Mutating a nanobody against putative ripening-related protein 7

The target is putative ripening-related protein 7 from Spermatophyta, possibly just one domain of it.

Target sequence: MTVNGFKRGEDGGGAASCDGRFHSDDDLIVALSSRWYAGGKRCGKAIRITAESGRTVRARVVDECDSKGGCRNNIVDSSRAVWKALGLHTDVGEVHITWSDA

Starting nanobody, numbered sequentially along the chain: QVQLVESGGGLVQAGGSLRLSCAASGFKSDEKFEHWYRQAPGKEREWVAAIFNPGGGQHYADSVKGRFTISRDNAKNTVYLQMNSLKPEDTAVYYCNVNEPIEESETEEYWGQGTQVTVSA

Predicted complex (target, then binder):
């Protein structure tokens, strides 16, 4: 799991792939690697993320972490709100998690 | 309260066209993702297309790109699936599916009862 900015003008790229909109970083939202984004199949779907601590959070899929843009095939790229809900500091940059369809 | 009602299914010859409708009512949010799925006998349910309400964000499975078009009428709160150049392998029950945000992180998922599409050779 990595950290992403979803607002206009942030380094998270353009508008979210699912809806063509920007989102608040206080929303529980994610971009998924292209194989998990599945061409838009997961747009608006919830996933459950589990941290190594055993903490869990539900998040909405709004975006693609595009493999053509250099995203690896195993990334959940999350808002800072998701990191906070899991009790994680975004300064860590990347952490191991598991996830499932919610 | 929440209802999804599919219609427009039927029997059509290969190469023909059908337009499916999904009429939605009872939703609290004006911003939601609307999907079409299909399930052929003895097969797993397959994702077909998605659209964002109130508009934009059209997405298609590779198997239907260029043949199917998802759209919506916001005034009627209805999603359409225009199916052109139909093939026998498109034969399935087609389901409307909606994901509505109900709180910050919570979503509610709703399914219609389905409409049968049969494409004869």
């Amino acid at each position: 799991m990595t950290v992403n900015g979803f607002k206009r003008g942030e380094d998270g790229g353009g508008a979210a792939s699912c809806d063509g909109r920007f989102h608040s970083d206080d929303d529980l939202i994610v971009a998924l690697s292209s194989r998990w984004y599945a061409g838009g199949k997961r747009c608006g779907k919830a996933i459950r993320i589990t941290a190594e601590s055993g903490r869990t959070v539900r998040a909405r899929v709004v975006d693609e972490c595009d493999s053509k843009g250099g995203c690896r095939n195993n990334i959940v790229d999350s808002s800072r709100a998701v990191w906070k809900a899991l009790g994680l500091h975004t300064d860590v940059g990347e952490v191991h998690i598991t996830w499932s369809d919610a | 309260q929440v209802q999804l009602v599919e219609s427009g299914g039927g029997l059509v010859q290969a190469g023909g066209s059908l337009r499916l409708s999904c009429a939605a009512s009872g939703f609290k949010s004006d911003e939601k993702f609307e999907h079409w799925y299909r399930q052929a006998p003895g097969k797993e349910r397959e994702w077909v297309a998605a659209i964002f309400n109130p508009g934009g964000g059209q997405h298609y499975a590779d198997s239907v790109k260029g043949r199917f078009t998802i759209s919506r009428d916001n005034a009627k709160n209805t999603v359409y699936l225009q199916m052109n150049s139909l093939k026998p392998e498109d034969t399935a029950v087609y389901y409307c599916n909606v994901n509505e945000p109900i709180e910050e992180s919570e979503t509610e998922e709703y399914w219609g009862q389905g409409t049968q599409v049969t494409v004869s050779a």

Every structure and effect described here is a computer prediction, not a measurement.

Q: The nanobody's Phe52 (CDR2) rests on target Asp19 and Arg21, and its Asn97 (CDR3) hydrogen-bonds to target Lys45. What do F52Y and N97F do?

A: They bring a large predicted loss. Tyr52 adds a hydrogen bond to Arg21, but Phe97 only grazes Lys45, and the nanobody's His35 loses contact with that lysine. Depriving Lys45 of a polar partner may be the cause, though neither mutation is isolated.

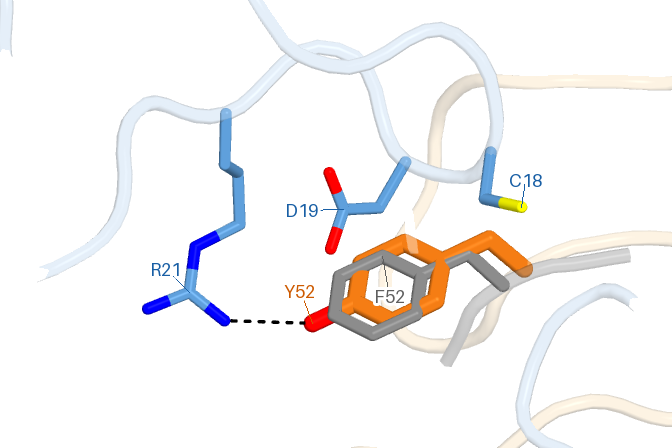
F52Y beside Cys18, Asp19 and Arg21, with the old side chain gray, the new one orange and target residues blue. The close-ups each come from a single predicted structure, whose polar contacts are dashed; the text goes by what most predictions agree on, which may be fewer bonds.

Q: Glu31 (CDR1) forms a salt bridge with target Arg21, and Ser105 (CDR3) lies against target Leu28. How does E31T with S105D fare?

A: Predicted binding is weaker. Thr31 has no lasting contact, while Asp105 still meets Leu28. Either the missing bridge or a charge beside leucine could contribute.

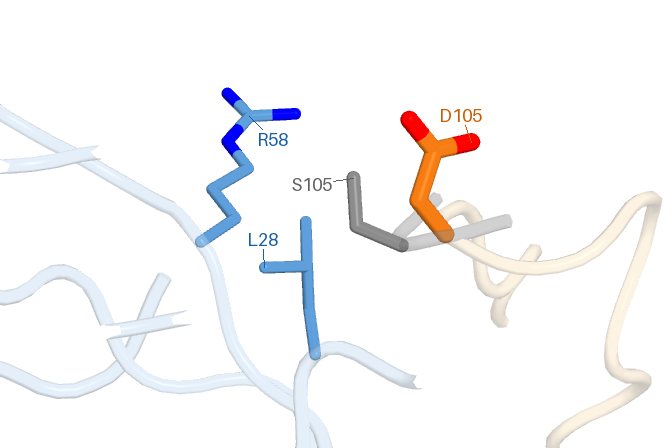
S105D near target Leu28 and Arg58.

Q: Pro101 in CDR3 just brushes target Arg60. What about P101F?

A: Predicted binding is essentially unchanged. The ring reaches target Gly44 and Arg60 without evident benefit, and the starting design remains the running best.

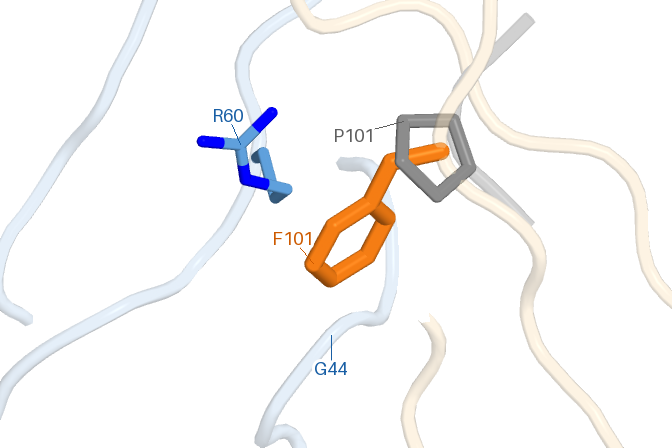
P101F near target Gly44 and Arg60.

Q: Thr107, also in CDR3, sits against target Arg60. What happens with T107I?

A: This mutant is predicted to bind more tightly and becomes the running best. Ile107 keeps the contact, and the nanobody's Ser105 gains a hydrogen bond to the backbone of target Arg58. Isoleucine probably suits the greasy stem of Arg60 better than threonine does.

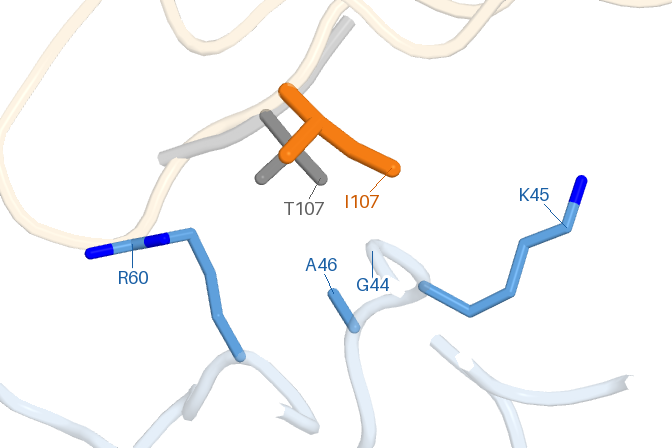
T107I with target Gly44, Lys45, Ala46 and Arg60.

Q: Asn99 (CDR3) touches and hydrogen-bonds to target Lys45. How does N99D compare?

A: It is much less likely to bind, by the model, even though Asp99 forms a salt bridge with Lys45. The nanobody's Glu109 already pairs with that lysine, so a second acid may repel the first, or cost too much to strip of water.

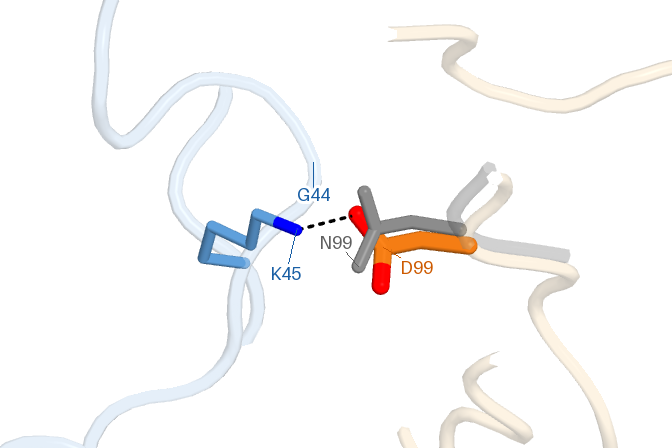
N99D beside target Gly44 and Lys45.

Q: Asn99 bonds to target Lys45, while Ser105 meets target Leu28 and the Arg58 backbone. What comes of N99I with S105Q?

A: The pair gives a predicted loss. Ile99 lies against target Gly44 and Lys45 but cannot hydrogen-bond, and Gln105 bonds instead to target Asp27 and the Leu28 backbone. The nanobody's His59 also leaves target Cys43. The new bonds apparently fail to cover these losses.

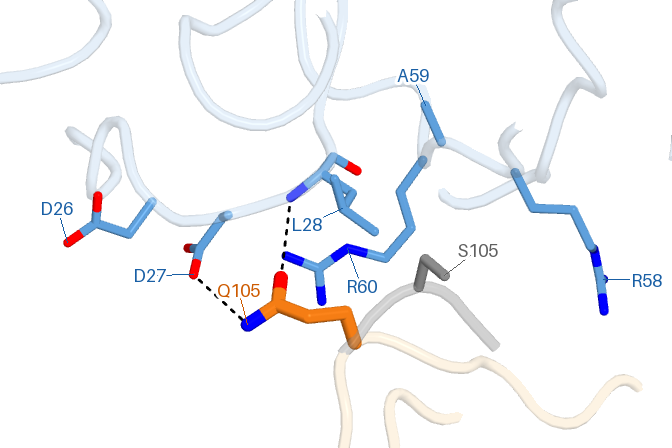
S105Q among target Asp27, Leu28, Arg58 and Arg60.

Q: Glu31 pairs with target Arg21, Phe33 (CDR1) covers target Cys18, Asp19, Cys43 and Gly44, Phe52 meets Asp19 and Arg21, and Pro101 has no steady partner. What do E31D, F33M, F52Y and P101F do together?

A: Predicted binding is stronger, and all four enter the running best. Met33 contacts Cys18, Cys43 and Gly44, Tyr52 hydrogen-bonds to Arg21, and Phe101 lies on Gly44 and target Arg60. Asp31 gives up the salt bridge, which therefore seems dispensable, and the nanobody's Asn99 and Ser105 lose their hydrogen bonds. No one mutation can take the credit, though Tyr52's presence here casts suspicion on N97F in the first mutant.

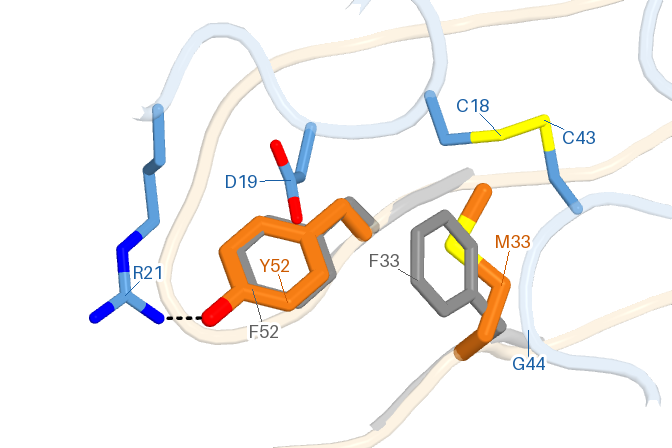
F33M and F52Y with target Cys18, Asp19, Arg21, Cys43 and Gly44.

Q: Met33 touches target Cys18, Cys43 and Gly44, and His35 (CDR1) bonds to the Cys43 backbone and meets target Lys45. Tyr52 holds target Asp19 and Arg21, and Ser105 meets target Leu28. What follows from M33F, H35G, Y52N and S105R?

A: Predicted binding is far weaker, and the model cannot place the nanobody reliably. There are no contacts to interpret, but removing the rings at 35 and 52 plausibly hollows out the interface.

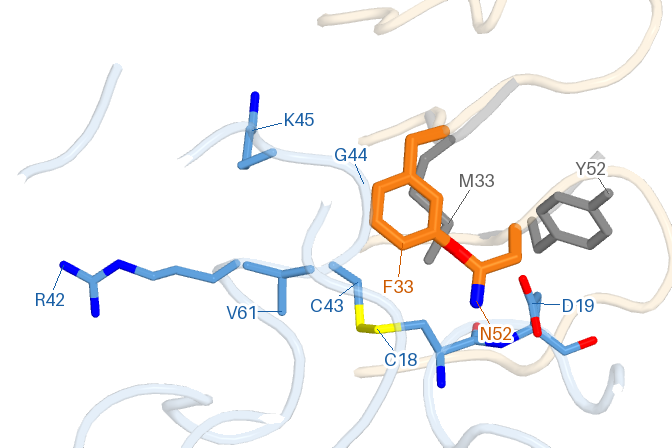
M33F and Y52N, laid onto the earlier design's pose, near target Cys18, Asp19, Cys43 and Gly44.

Q: Gly55 in CDR2 skims target Asp19. What is the effect of G55T?

A: The prediction hardly moves, so Gly55 stays. Thr55 hydrogen-bonds to the Asp19 backbone, perhaps only replacing a bond that water would supply.

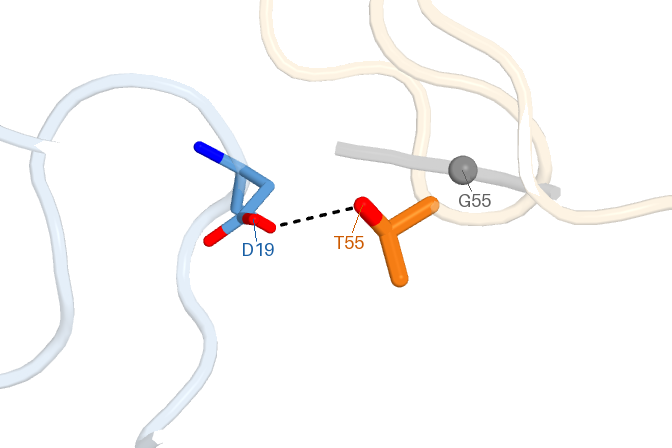
G55T beside target Asp19.

Q: Asn99 now simply rests on target Lys45, and Glu103 (CDR3) has no regular contact. How do N99D and E103G fare?

A: The mutant is predicted to bind more weakly. Asp99 touches target Gly44 and forms a salt bridge with Lys45, while Gly103 stays clear of the target. The earlier result makes the aspartate the likelier cause.

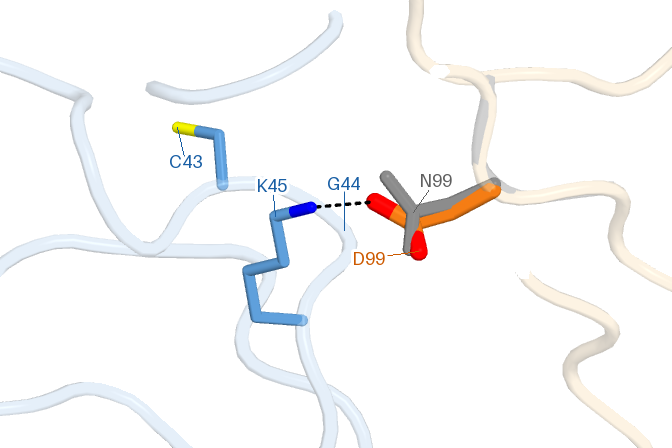
N99D with target Cys43, Gly44 and Lys45.

Q: And N99D by itself, replacing that same asparagine against target Lys45?

A: Again there is a predicted loss, and again the salt bridge forms. E103G is not needed to explain the previous result: aspartate here is disfavored in both backgrounds tested.

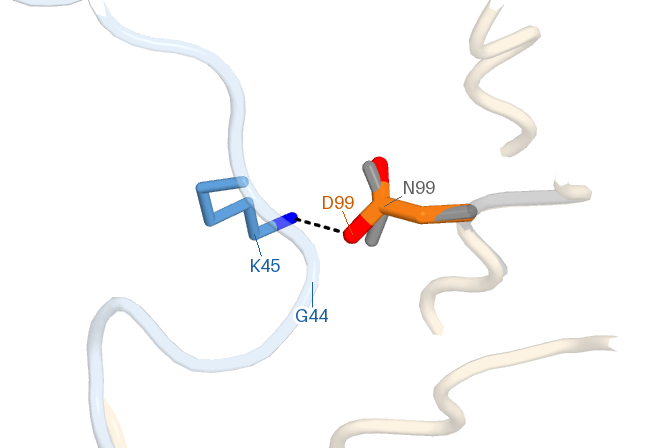
N99D next to target Gly44 and Lys45.

Q: Asn97 bonds to target Lys45, Phe101 covers target Gly44 and Arg60, Glu104 (CDR3) has no fixed partner, and Ile107 meets target Ala46 and Arg60. What about N97D, F101R, E104K and I107S?

A: This mutant is less likely to bind, by the model. Asp97 pairs with Lys45, Lys104 touches target Asp27, and Ser107 bonds to the Gly44 backbone. Arg101 forms a salt bridge with Asp27 but sits close to the like-charged Arg60. Repulsion and lost nonpolar packing may outweigh the new polar contacts.

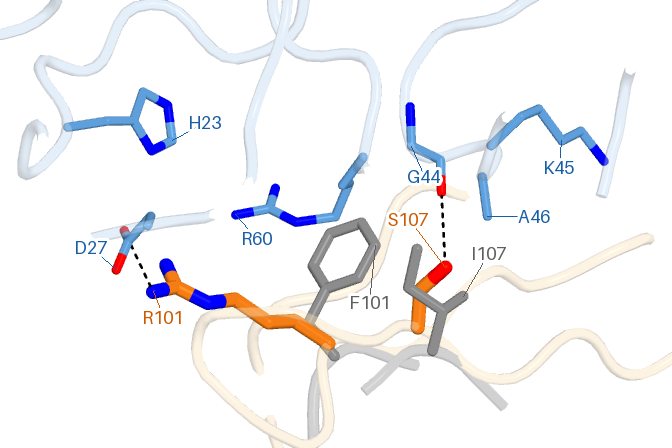
I107S and F101R with target Asp27, Gly44, Ala46 and Arg60.

Q: Met33 lies on target Cys18, Cys43 and Gly44, Asn97 and Asn99 attend target Lys45, and Phe101 meets Gly44 and target Arg60. What do M33F, N97H, N99G and F101W bring?

A: Predicted binding weakens. Phe33 shifts to Gly44 and Lys45, His97 scarcely reaches Lys45, and Gly99 loses contact. Trp101 bonds to the Gly44 backbone and rests on target Ala46 and Arg60. Other contacts rearrange too, with the nanobody's Tyr52 leaving target Arg21, so the blame is hard to assign.

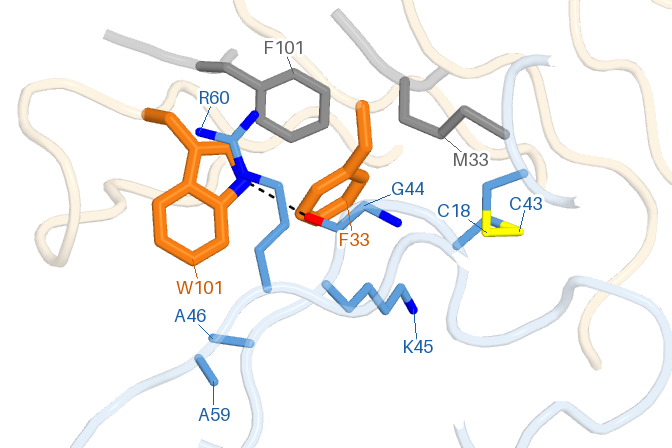
F101W and M33F near target Cys18, Gly44, Lys45, Ala46 and Arg60.

Q: What does M33V alone do, given Met33's contacts with target Cys18, Cys43 and Gly44?

A: It causes a large predicted loss. Val33 keeps Cys43 and Gly44 but misses Cys18. Despite some new contacts elsewhere, the nanobody's Tyr52 leaves target Arg21, and its framework Trp47 leaves target Gly39. Short, branched valine probably fills this space less well than methionine or phenylalanine, unsettling its neighbors.

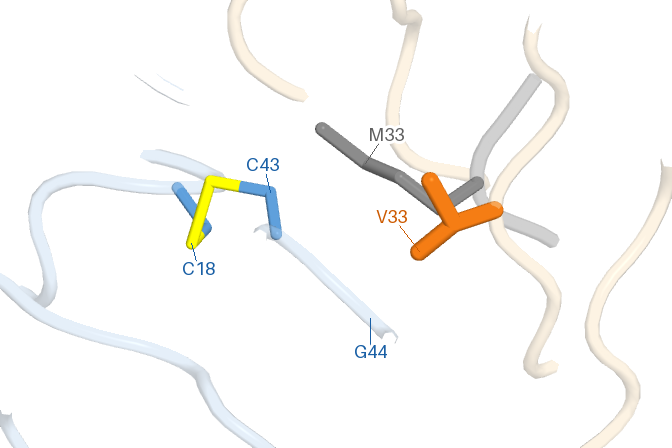
M33V beside target Cys18, Cys43 and Gly44.

Q: Neither Pro54 (CDR2) nor Ile102 (CDR3) touches the target consistently. What happens with P54G and I102L?

A: The result is a predicted gain, and both join the running best. The Gly54 backbone hydrogen-bonds to target Arg21, the nanobody's Gly56 bonds backbone to backbone with target Gly20, and its His59 bonds to the backbone of target Ser17. Leu102 still has no steady contact. Glycine may let CDR2 settle against this target loop, though the two mutations are not tested separately.

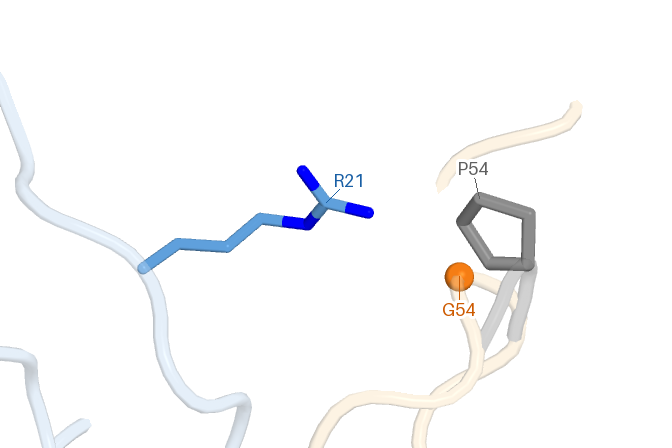
P54G beside target Arg21.

Q: Tyr52 lies on target Asp19 and Arg21, and Ser105 touches target Leu28 and bonds to its backbone. How do Y52Q and S105F compare?

A: The mutant is predicted to bind much more weakly. Gln52 keeps only Asp19, and Phe105 contacts target Asp27 and Leu28 without the hydrogen bond. The nanobody's Gly56 releases target Gly20, although its Asp31 pairs with Arg21. The ring at 52 may help seat CDR2, but either mutation could be responsible.

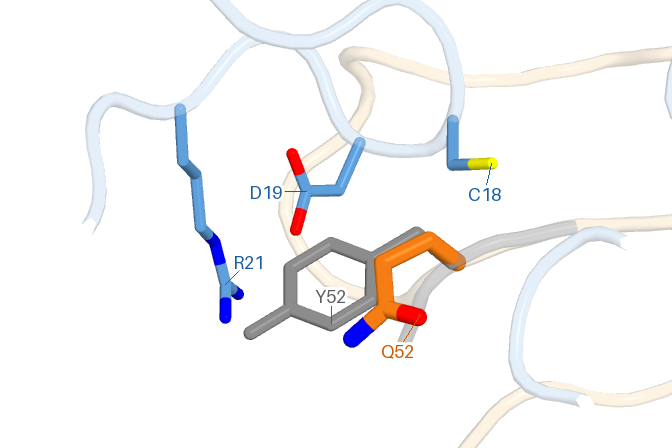
Y52Q with target Cys18, Asp19 and Arg21.

Q: Tyr52 meets target Asp19 and Arg21, Gly57 (CDR2) grazes target Cys18 and Asp19, Phe101 covers target Gly44 and Arg60, and Glu109 (CDR3) pairs with target Lys45. What comes of Y52R, G57D, F101I and E109R?

A: Predicted binding drops sharply, and no trustworthy pose emerges. Charge is a plausible reason: in the earlier pose, Arg52 would face Arg21, Asp57 would approach Asp19, and Arg109 would face Lys45.

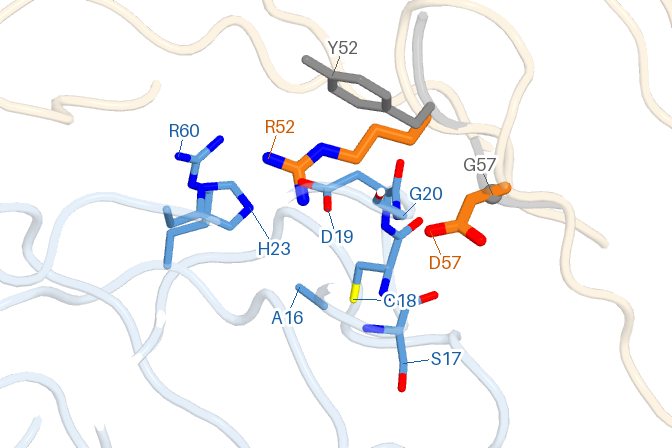
Y52R and G57D, laid onto the earlier design's pose, near target Cys18, Asp19 and Gly20.

Q: Tyr52 rests on target Asp19 and Arg21, Gly56 bonds to target Gly20, and Ile107 meets target Ala46 and Arg60. His59 (CDR2) bonds to the backbone of target Ser17 and Cys18 and touches target Gly40 and Cys43. What about Y52W, G56N, H59M and I107N?

A: This mutant is far less likely to bind, by the model, and its placement is uncertain. Methionine cannot reproduce the histidine's hydrogen bonds, and asparagine forfeits the nonpolar side chain at 107, but individual contributions are unknown.

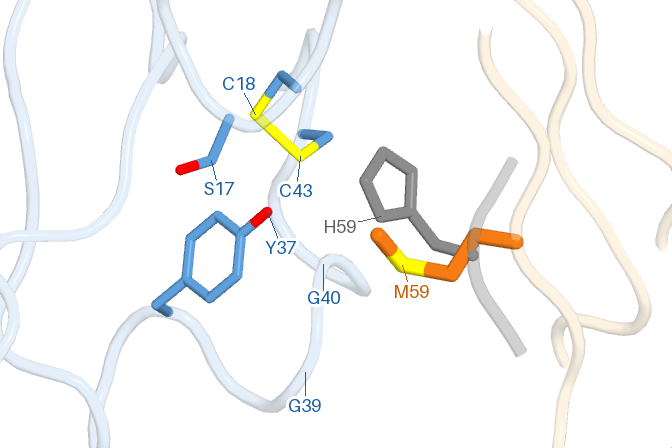
H59M with target Ser17, Cys18, Gly40 and Cys43.

Q: Gly57 skims target Cys18 and Asp19, Phe101 and Ile107 both rest on target Arg60, and Glu109 pairs with target Lys45. What do G57F, F101G, I107P and E109K do?

A: They produce a large predicted loss. Phe57 lies on target Asp19 and Gly20, Gly101 loses contact, Pro107 moves to target Arg58, and Lys109 bonds to the backbone of target Ala102. The nanobody's Gly56, His59 and Ser105 each lose a hydrogen bond. Uncovering Arg60 and reversing the charge beside Lys45 probably both matter.

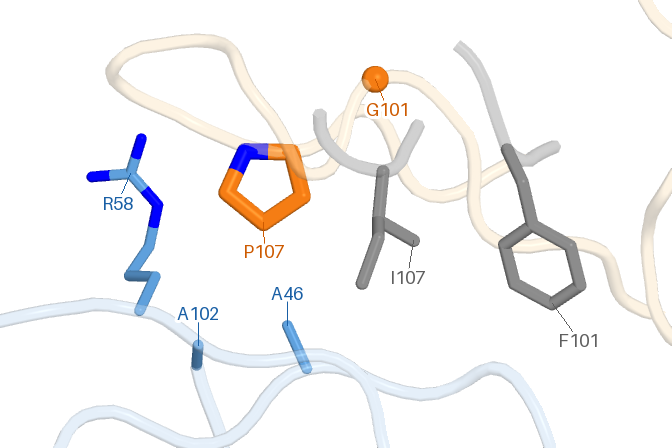
I107P and F101G with target Ala46, Arg58 and Ala102, the old binder laid onto the new pose.

The overall best carries E31D, F33M, F52Y, P54G, P101F, I102L and T107I. It is predicted to bind much more tightly than the starting nanobody, with a confidently modelled interface.

Final sequence: QVQLVESGGGLVQAGGSLRLSCAASGFKSDDKMEHWYRQAPGKEREWVAAIYNGGGGQHYADSVKGRFTISRDNAKNTVYLQMNSLKPEDTAVYYCNVNEFLEESEIEEYWGQGTQVTVSA

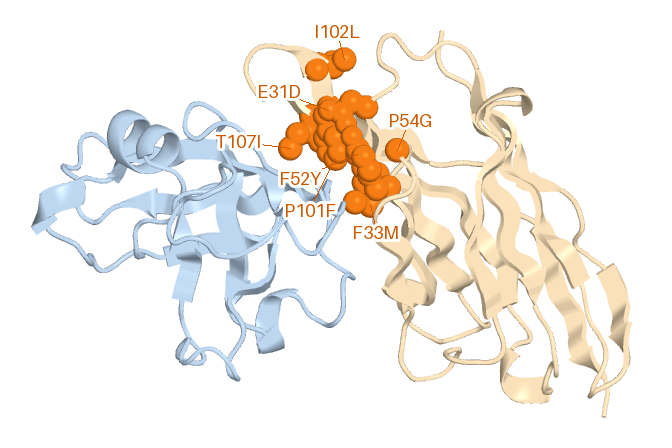
The final complex, with the target pale blue, the nanobody pale orange and side chains that differ from the start as orange spheres.

So what does this target want? Along its loop from Ser17 to Arg21, the predictions favor Tyr or Phe at nanobody position 52 and a CDR2 that hydrogen-bonds through Gly54, Gly56 and His59. Over target Gly39 to Gly44, they favor a long nonpolar side chain such as Met33, flanked by His35 and Trp47, although Trp47 is never varied. Target Lys45 appears best served by neutral Asn97 and Asn99 plus one acid, Glu109. At target Ala46 and Arg60, the predictions favor nonpolar cover from Ile107, with Phe101 alongside, while small Ser105 fits against target Leu28.

The clearest things to avoid are aspartate at 99 and valine at 33, each a predicted loss on its own. Combined mutants also argue against removing the ring at 52, replacing either histidine, or putting positive charges opposite the target's Arg21, Lys45 and Arg60. An extra salt bridge or hydrogen bond does not reliably strengthen predicted binding here.